The target is a glycosyltransferase from Candidatus Bathyarchaeota archaeon, possibly a single domain of it.

Target sequence: MRMLRILLLTWEYPPRIVGELAFAVRDLSEGLRKLGVETIIVTLADSPVALGVEDKGIGNSGIGSLQIIRVGNPVGTHIHILTWAMTLMTEFERVSAEVYYRLNGNIDLVDAHEWLCVTAALNLKDSLNLPFVFSIHSTEAQRSLGSKGPLSQAIKSIEAIGFGEASRVIVGSQEKKIHLISDYGVPPEKIDIADAFRAEEVFRIYASVTGNIKEPGLPRG

Starting minibinder: MRPDATIFLKRPDGTVHLTILGEEPRQEIISEEEADRLIERHRREGRRELRFPLEEGQEPFVFFRRR

In silico complex, binder last:
Amino acid sequence: MRMLRILLLTWEYPPRIVGELAFAVRDLSEGLRKLGVETIIVTLADSPVALGVEDKGIGNSGIGSLQIIRVGNPVGTHIHILTWAMTLMTEFERVSAEVYYRLNGNIDLVDAHEWLCVTAALNLKDSLNLPFVFSIHSTEAQRSLGSKGPLSQAIKSIEAIGFGEASRVIVGSQEKKIHLISDYGVPPEKIDIADAFRAEEVFRIYASVTGNIKEPGLPRG
Amino acid sequence: MRPDATIFLKRPDGTVHLTILGEEPRQEIISEEEADRLIERHRREGRRELRFPLEEGQEPFVFFRRR
Repeated sequence: MRMLRILLLTWEYPPRIVGELAFAVRDLSEGLRKLGVETIIVTLADSPVALGVEDKGIGNSGIGSLQIIRVGNPVGTHIHILTWAMTLMTEFERVSAEVYYRLNGNIDLVDAHEWLCVTAALNLKDSLNLPFVFSIHSTEAQRSLGSKGPLSQAIKSIEAIGFGEASRVIVGSQEKKIHLISDYGVPPEKIDIADAFRAEEVFRIYASVTGNIKEPGLPRG
Repeated sequence: MRPDATIFLKRPDGTVHLTILGEEPRQEIISEEEADRLIERHRREGRRELRFPLEEGQEPFVFFRRR
């Protein structure tokens, strides 16, 4: 039985730190590695010297692997945050597809973190039949304090696409689940709680989506 | 292979900023009339369309992607 192998899409991962997402995905990815998961992270490089691939070991003896691929936006001129996001996501998609083909299609799912990664995940689902989960650490409704401005509405529309197209929606708390139900109308049965995004709980959600149980005798508590 | 994508963003002066992605990415400023023609062509081709309202009652920022 092959180890679970996932693509994790995030717009920040240490040393690039914009907010708490960077630490959350670092902790999650490190925990997944300890559980035997093979994780390939696609994330943004802030500068040309940050571009490239970083390996954190090869999976062996129940220990997984962690690879971090840092990419840049394929265009250099941006006049709006949404055009910046969309053009960046075409590069996330390109690199993720390249990884998929290089691995002979041996990718089990995509985990898209936050609204920025939705269009990349959607396009990978449509073109490669890769299911994705949508991991929500915050929402635009909360980040914007309920703003009804056009940018906030556009971001909420992107979040709604993610909620509709993902196989599962992952949140870190019951409070966030209630928020998604009440403010976004997400069906309760589509939302899974992985308390504080603990890797053991996220791993169980991945396994349920893929129909794969890759537990090397691990007690589940 | 770089994914094809076309992005239209209406500018305050009524012109449209066009971003085309693919093997040869480029960005142009075009008229609203030319943008409308290209948008209609992309819709007839059945491309995936994502529309994002930037202001109430205004034509939104649109993003086309080949399936």

All structures and outcomes here are computed predictions for the binding interface, not measurements.

## Candidate 1

Problem: The binder's Leu9, on its first strand, rests against the target's Ile79, His80 and Thr83. Does replacing Leu9 with Phe improve binding?

Solution: Yes, predicted binding goes up, and this becomes the reference, the best design so far. Phe9 keeps the same partners, and its larger ring probably covers them more fully.

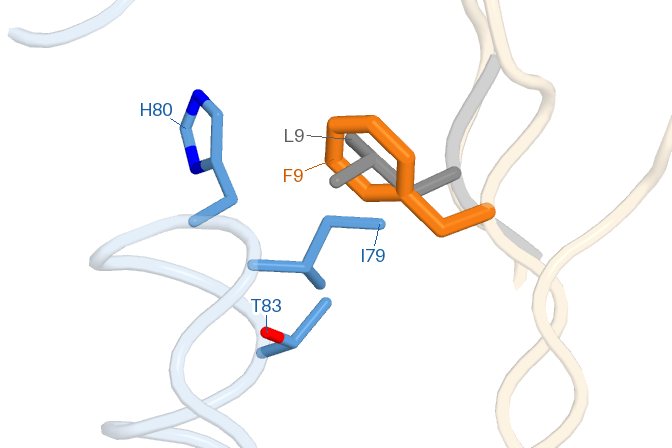
Leu9 to Phe beside Ile79, His80 and Thr83, with the old side chain gray, the new one orange and target residues blue. Here and below, any dashes link polar atoms that lie close in one sampled model; a bond that most other predictions lack is treated as absent in the text.

## Candidate 2

Problem: Binder Phe64, on strand five, lies against target Met86, Thr119 and Asn123. Would Phe64 to Tyr outcompete the reference?

Solution: Yes, the prediction suggests so, and it becomes the reference. Tyr64 loses Met86, keeps Asn123 and hydrogen-bonds to Thr119. A ring with a polar tip may suit these polar neighbours.

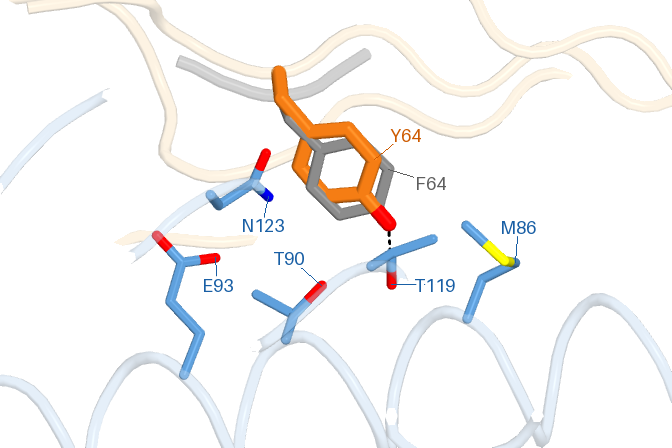
Phe64 to Tyr, with target Met86, Thr119 and Asn123.

## Candidate 3

Problem: Binder Thr19, on strand two, only grazes target Val75 and Thr87. Weaker or stronger with Thr19 to Ile?

Solution: Weaker, by prediction, so Thr19 stays. Ile19 reaches target Thr83, but binder Ile7 loses target Met86 and binder Gln27 stops packing against target Thr77. The extra bulk may unsettle neighbouring contacts.

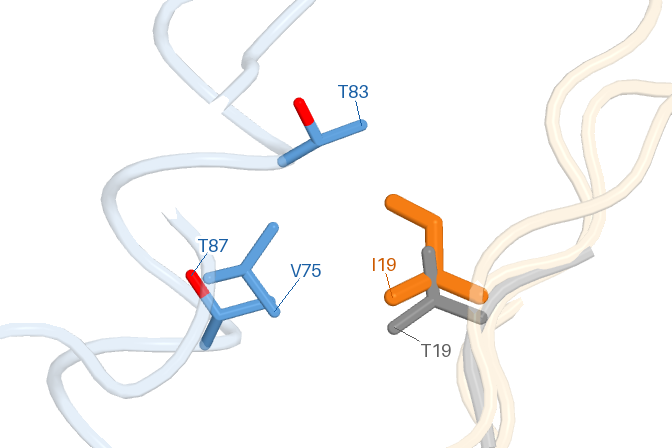
Thr19 to Ile, with target Val75, Thr83 and Thr87.

## Candidate 4

Problem: Binder Gln27, on strand three, lies against the target's loop at Val75 and Thr77, hydrogen-bonding to the Thr77 backbone. Does Gln27 to Thr weaken or strengthen the association?

Solution: It is predicted to weaken it, so Gln27 remains. Thr27 merely brushes Val75 and seems too short to make the backbone hydrogen bond.

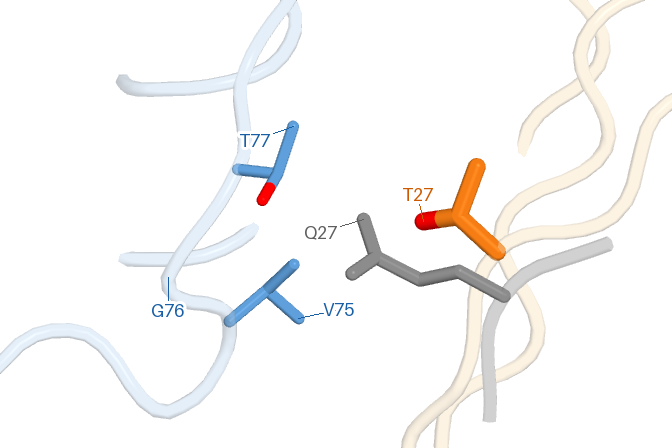
Gln27 to Thr, with target Val75, Gly76 and Thr77.

## Candidate 5

Problem: Binder Leu50, on strand four, sits against target Thr119. Would ordering Leu50 to Val give you a better binder?

Solution: No, a much worse one is expected, and Leu50 is kept. Val50 makes no lasting target contact. Both residues are hydrophobic, so the missing reach is the likely cause.

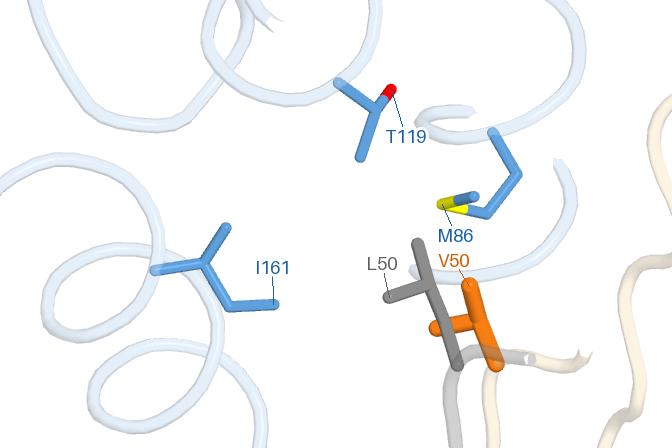
Leu50 to Val, with target Met86, Thr119 and Ile161.

## Candidate 6

Problem: Binder Arg66, in the tail, has only glancing contact with target Asp126. Does Arg66 to Met make binding better?

Solution: No, modelled binding is worse, so the reference stands. Met66 finds no stable partner, and binder Tyr64 loses target Asn123. Arginine's positive charge may attract Asp126 even without close contact.

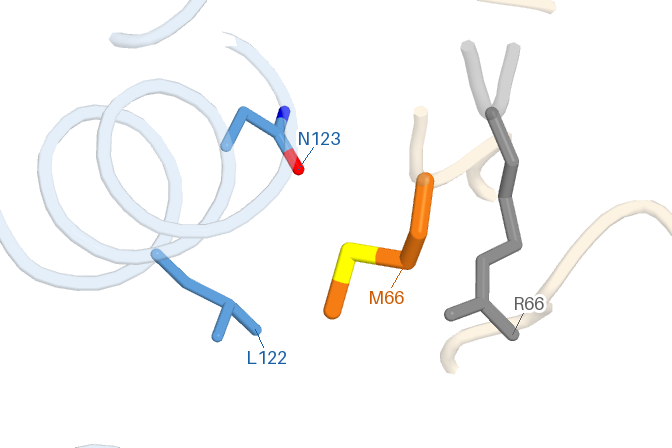
Arg66 to Met near target Leu122 and Asn123, with the old binder laid onto the new pose.

## Candidate 7

Problem: Binder Phe9 covers target Ile79, His80 and Thr83. Would Phe9 to Leu, restoring the original residue, outcompete the reference?

Solution: No, it is predicted to lose, and Phe9 stays. Leu9 touches the same residues, but binder Leu21 loses target Pro74. The ring's apparent advantage holds with Tyr64 in the binder too.

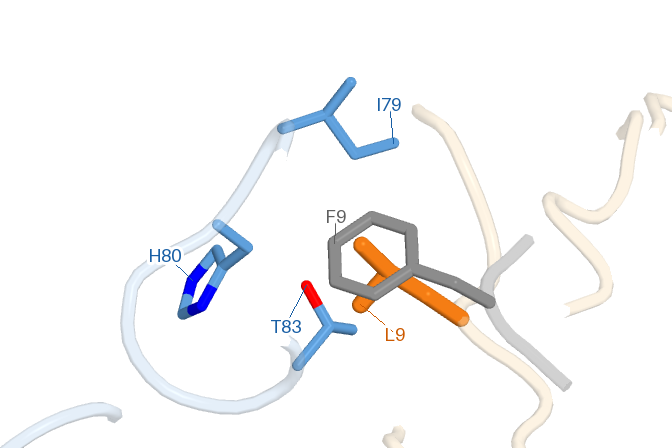
Phe9 to Leu, with target Ile79, His80 and Thr83.

## Candidate 8

Problem: Binder Val62, on strand five, rests on target Met86. Weaker or stronger with Val62 to Tyr?

Solution: Neither, in the model, so Val62 remains. Tyr62 keeps Met86 and adds target Thr90, while binder Leu21 and Gln27 lose packing against the target's loop. Gains and losses may cancel.

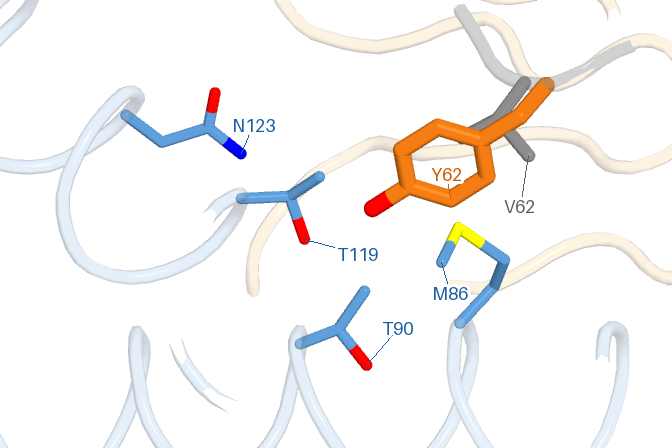
Val62 to Tyr, with target Met86 and Thr90.

## Candidate 9

Problem: Binder Arg48, in a loop, lies along target Leu122 and forms a salt bridge with target Asp126. Does Arg48 to Phe weaken or strengthen the association?

Solution: The computed association weakens, and Arg48 is retained. Phe48 still meets Leu122, but the salt bridge disappears and the binder shifts on the target. The charge pair probably helps hold it in position.

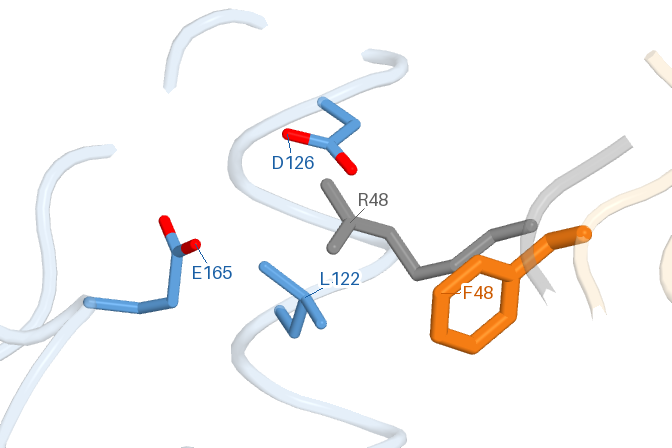
Arg48 to Phe, with target Leu122, Asp126 and Glu165.

## Candidate 10

Problem: Binder Arg66 skims target Asp126. Would ordering Arg66 to Asn get you a better binder?

Solution: No, the prediction is a worse one, so Arg66 stays. Asn66 also skims Asp126, and binder Arg48 gains a hydrogen bond to target Asn123. The contacts do not explain the loss, but both Asn and Met remove a positive charge that may matter here.

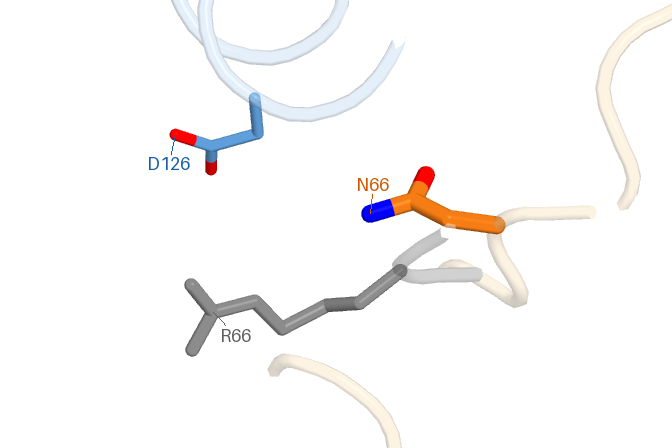
Arg66 to Asn, with target Asp126.

## Candidate 11

Problem: Binder Phe9 sits on target Ile79, His80 and Thr83. Does Phe9 to Glu improve binding?

Solution: No, predicted binding falls sharply, and the reference is unchanged. Glu9 hydrogen-bonds to Thr83 but gives up the ring's packing. That bond probably cannot repay the lost surface and the cost of placing a charge beside Ile79.

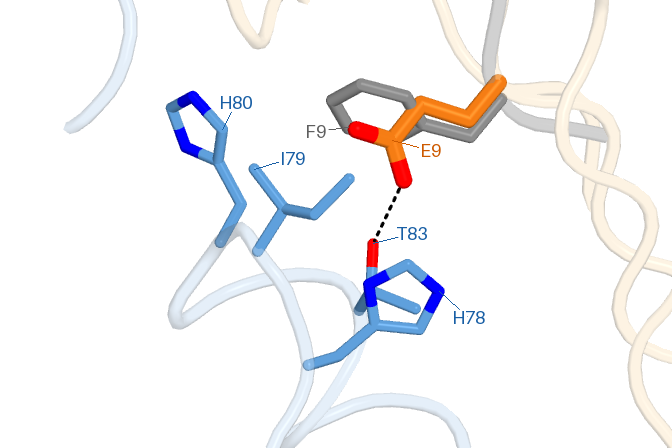
Phe9 to Glu, with target Ile79, His80 and Thr83.

## Candidate 12

Problem: Binder Phe52, on strand four, nestles against target Met86, Ala154 and Ile158. Would Phe52 to Tyr outcompete the reference?

Solution: No, it is expected to lose badly, so Phe52 is kept. The complex cannot be modelled reliably, leaving the new contacts unknown. The added hydroxyl may lack room or a partner in this nonpolar site.

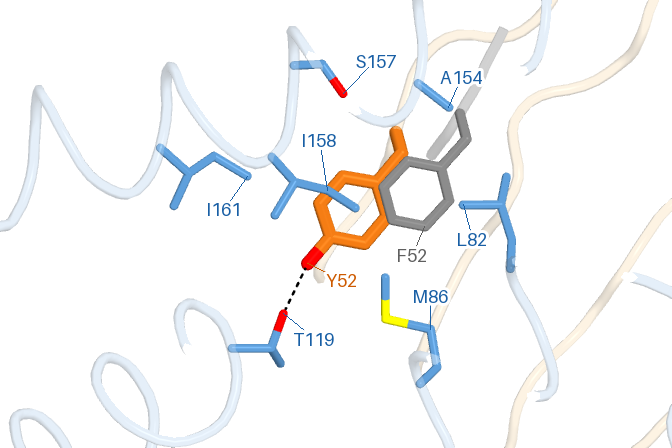
Phe52 to Tyr, with target Met86, Ala154 and Ile158.

## Candidate 13

Problem: Binder Phe9 contacts Ile79 and His80 in the target's loop and Thr83 in the adjoining helix. Weaker or stronger with Phe9 to His?

Solution: Weaker, as modelled, and Phe9 carries on. His9 keeps Ile79 and His80 but loses Thr83. Taken with Leu and Glu, this suggests that the site prefers a ring that is both large and nonpolar.

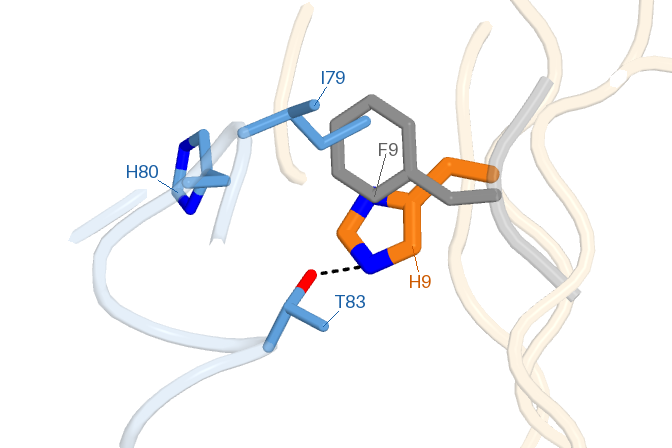
Phe9 to His, with target Ile79, His80 and Thr83.

## Candidate 14

Problem: Binder Pro60, on strand five, has no consistent contact with the target. Does Pro60 to Leu weaken or strengthen the association?

Solution: It greatly strengthens the predicted association and becomes the reference. Leu60 reaches target Leu82, probably burying more hydrophobic surface. Removing proline may also let the strand settle better.

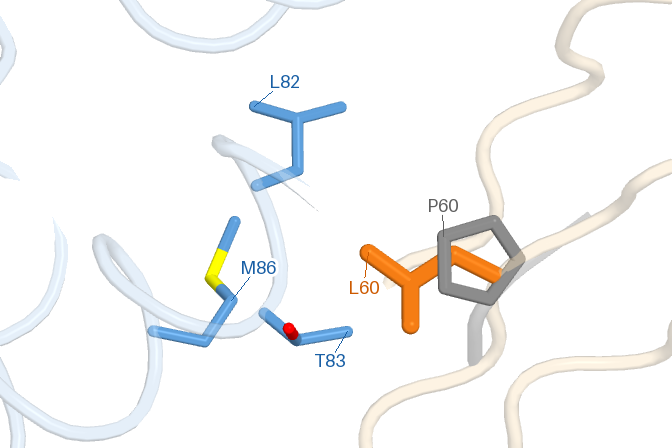
Pro60 to Leu, with target Leu82, Thr83 and Met86.

## Candidate 15

Problem: In the current reference, binder Tyr64 leans on target Asn123. Would ordering Tyr64 to Thr give you a better binder?

Solution: No, a worse one is predicted, so Tyr64 stays. Thr64 hardly reaches Asn123, and binder Leu54 loses target Leu82. Since Phe also trailed Tyr, ring and hydroxyl may both help, although the earlier hydrogen bond to Thr119 is not seen in this reference.

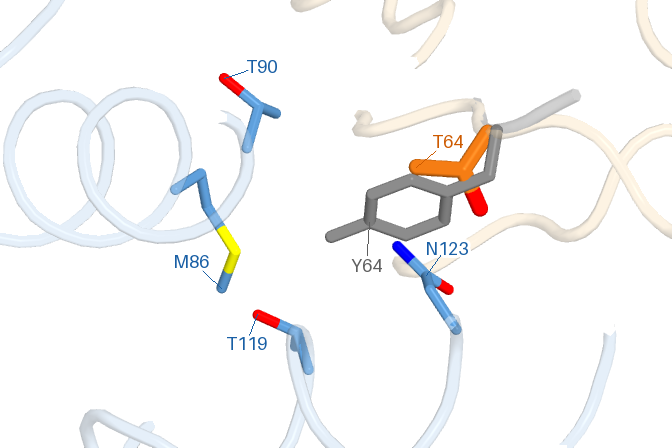
Tyr64 to Thr, with target Thr119 and Asn123.

## Candidate 16

Problem: Binder Pro53, on strand four, just brushes target Pro150. Does Pro53 to Ala make binding better?

Solution: No, computed binding stays about the same, and Pro53 remains. Ala53 brushes Pro150 just as lightly, so this side chain probably contributes little.

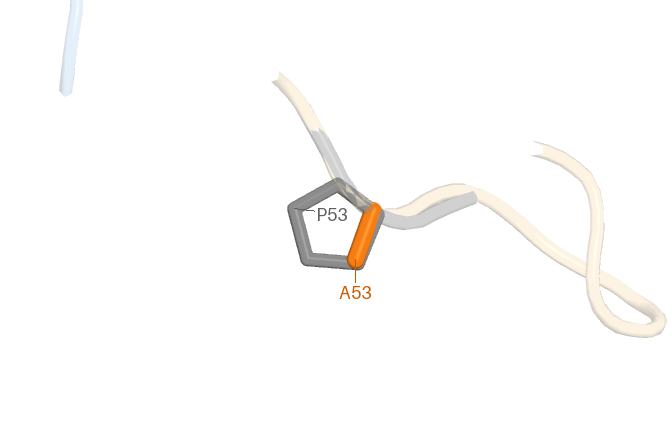
Pro53 to Ala, with no target residue close enough to be drawn.

## What the predictions favor

The best design carries Leu9 to Phe, Phe64 to Tyr and Pro60 to Leu. It is predicted to bind far better than the starting binder, with a confidently modelled interface.

Final sequence: MRPDATIFFKRPDGTVHLTILGEEPRQEIISEEEADRLIERHRREGRRELRFPLEEGQELFVFYRRR

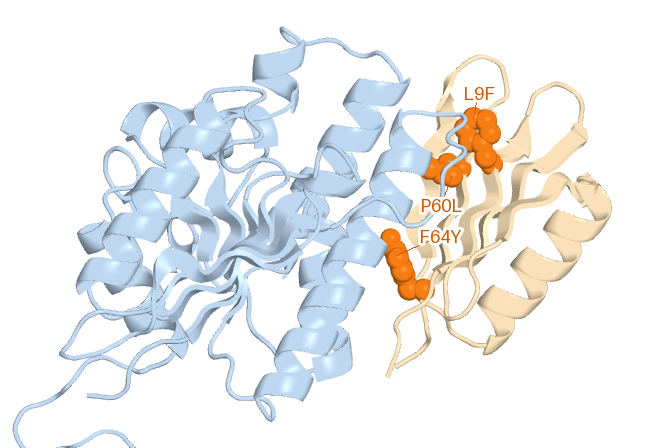
The final complex, with the target pale blue, the binder pale orange and the changed side chains as orange spheres.

The predictions favor hydrophobic side chains on the binder's strands, long enough to reach the target's helices. Binder Phe52 covers target Leu82, Met86, Ala154 and Ile158, with binder Leu54 and Leu60 also on Leu82, and Ile7 and Val62 on Met86. Binder position 9 does best with phenylalanine against target Ile79, His80 and Thr83, and position 50 needs leucine's reach.

Around this core, the models prefer long side chains with polar ends: binder Gln27 for the backbone of target Thr77, Tyr64 beside target Asn123, and Arg48 and, more tentatively, Arg66 for target Asp126.

They disfavor charge or polarity at binder position 9, a hydroxyl on Phe52, isoleucine at 19, shorter residues at 27, 50 and 64, and loss of either arginine's charge. Tyrosine at 62 and alanine at 53 are tolerated but bring no predicted gain.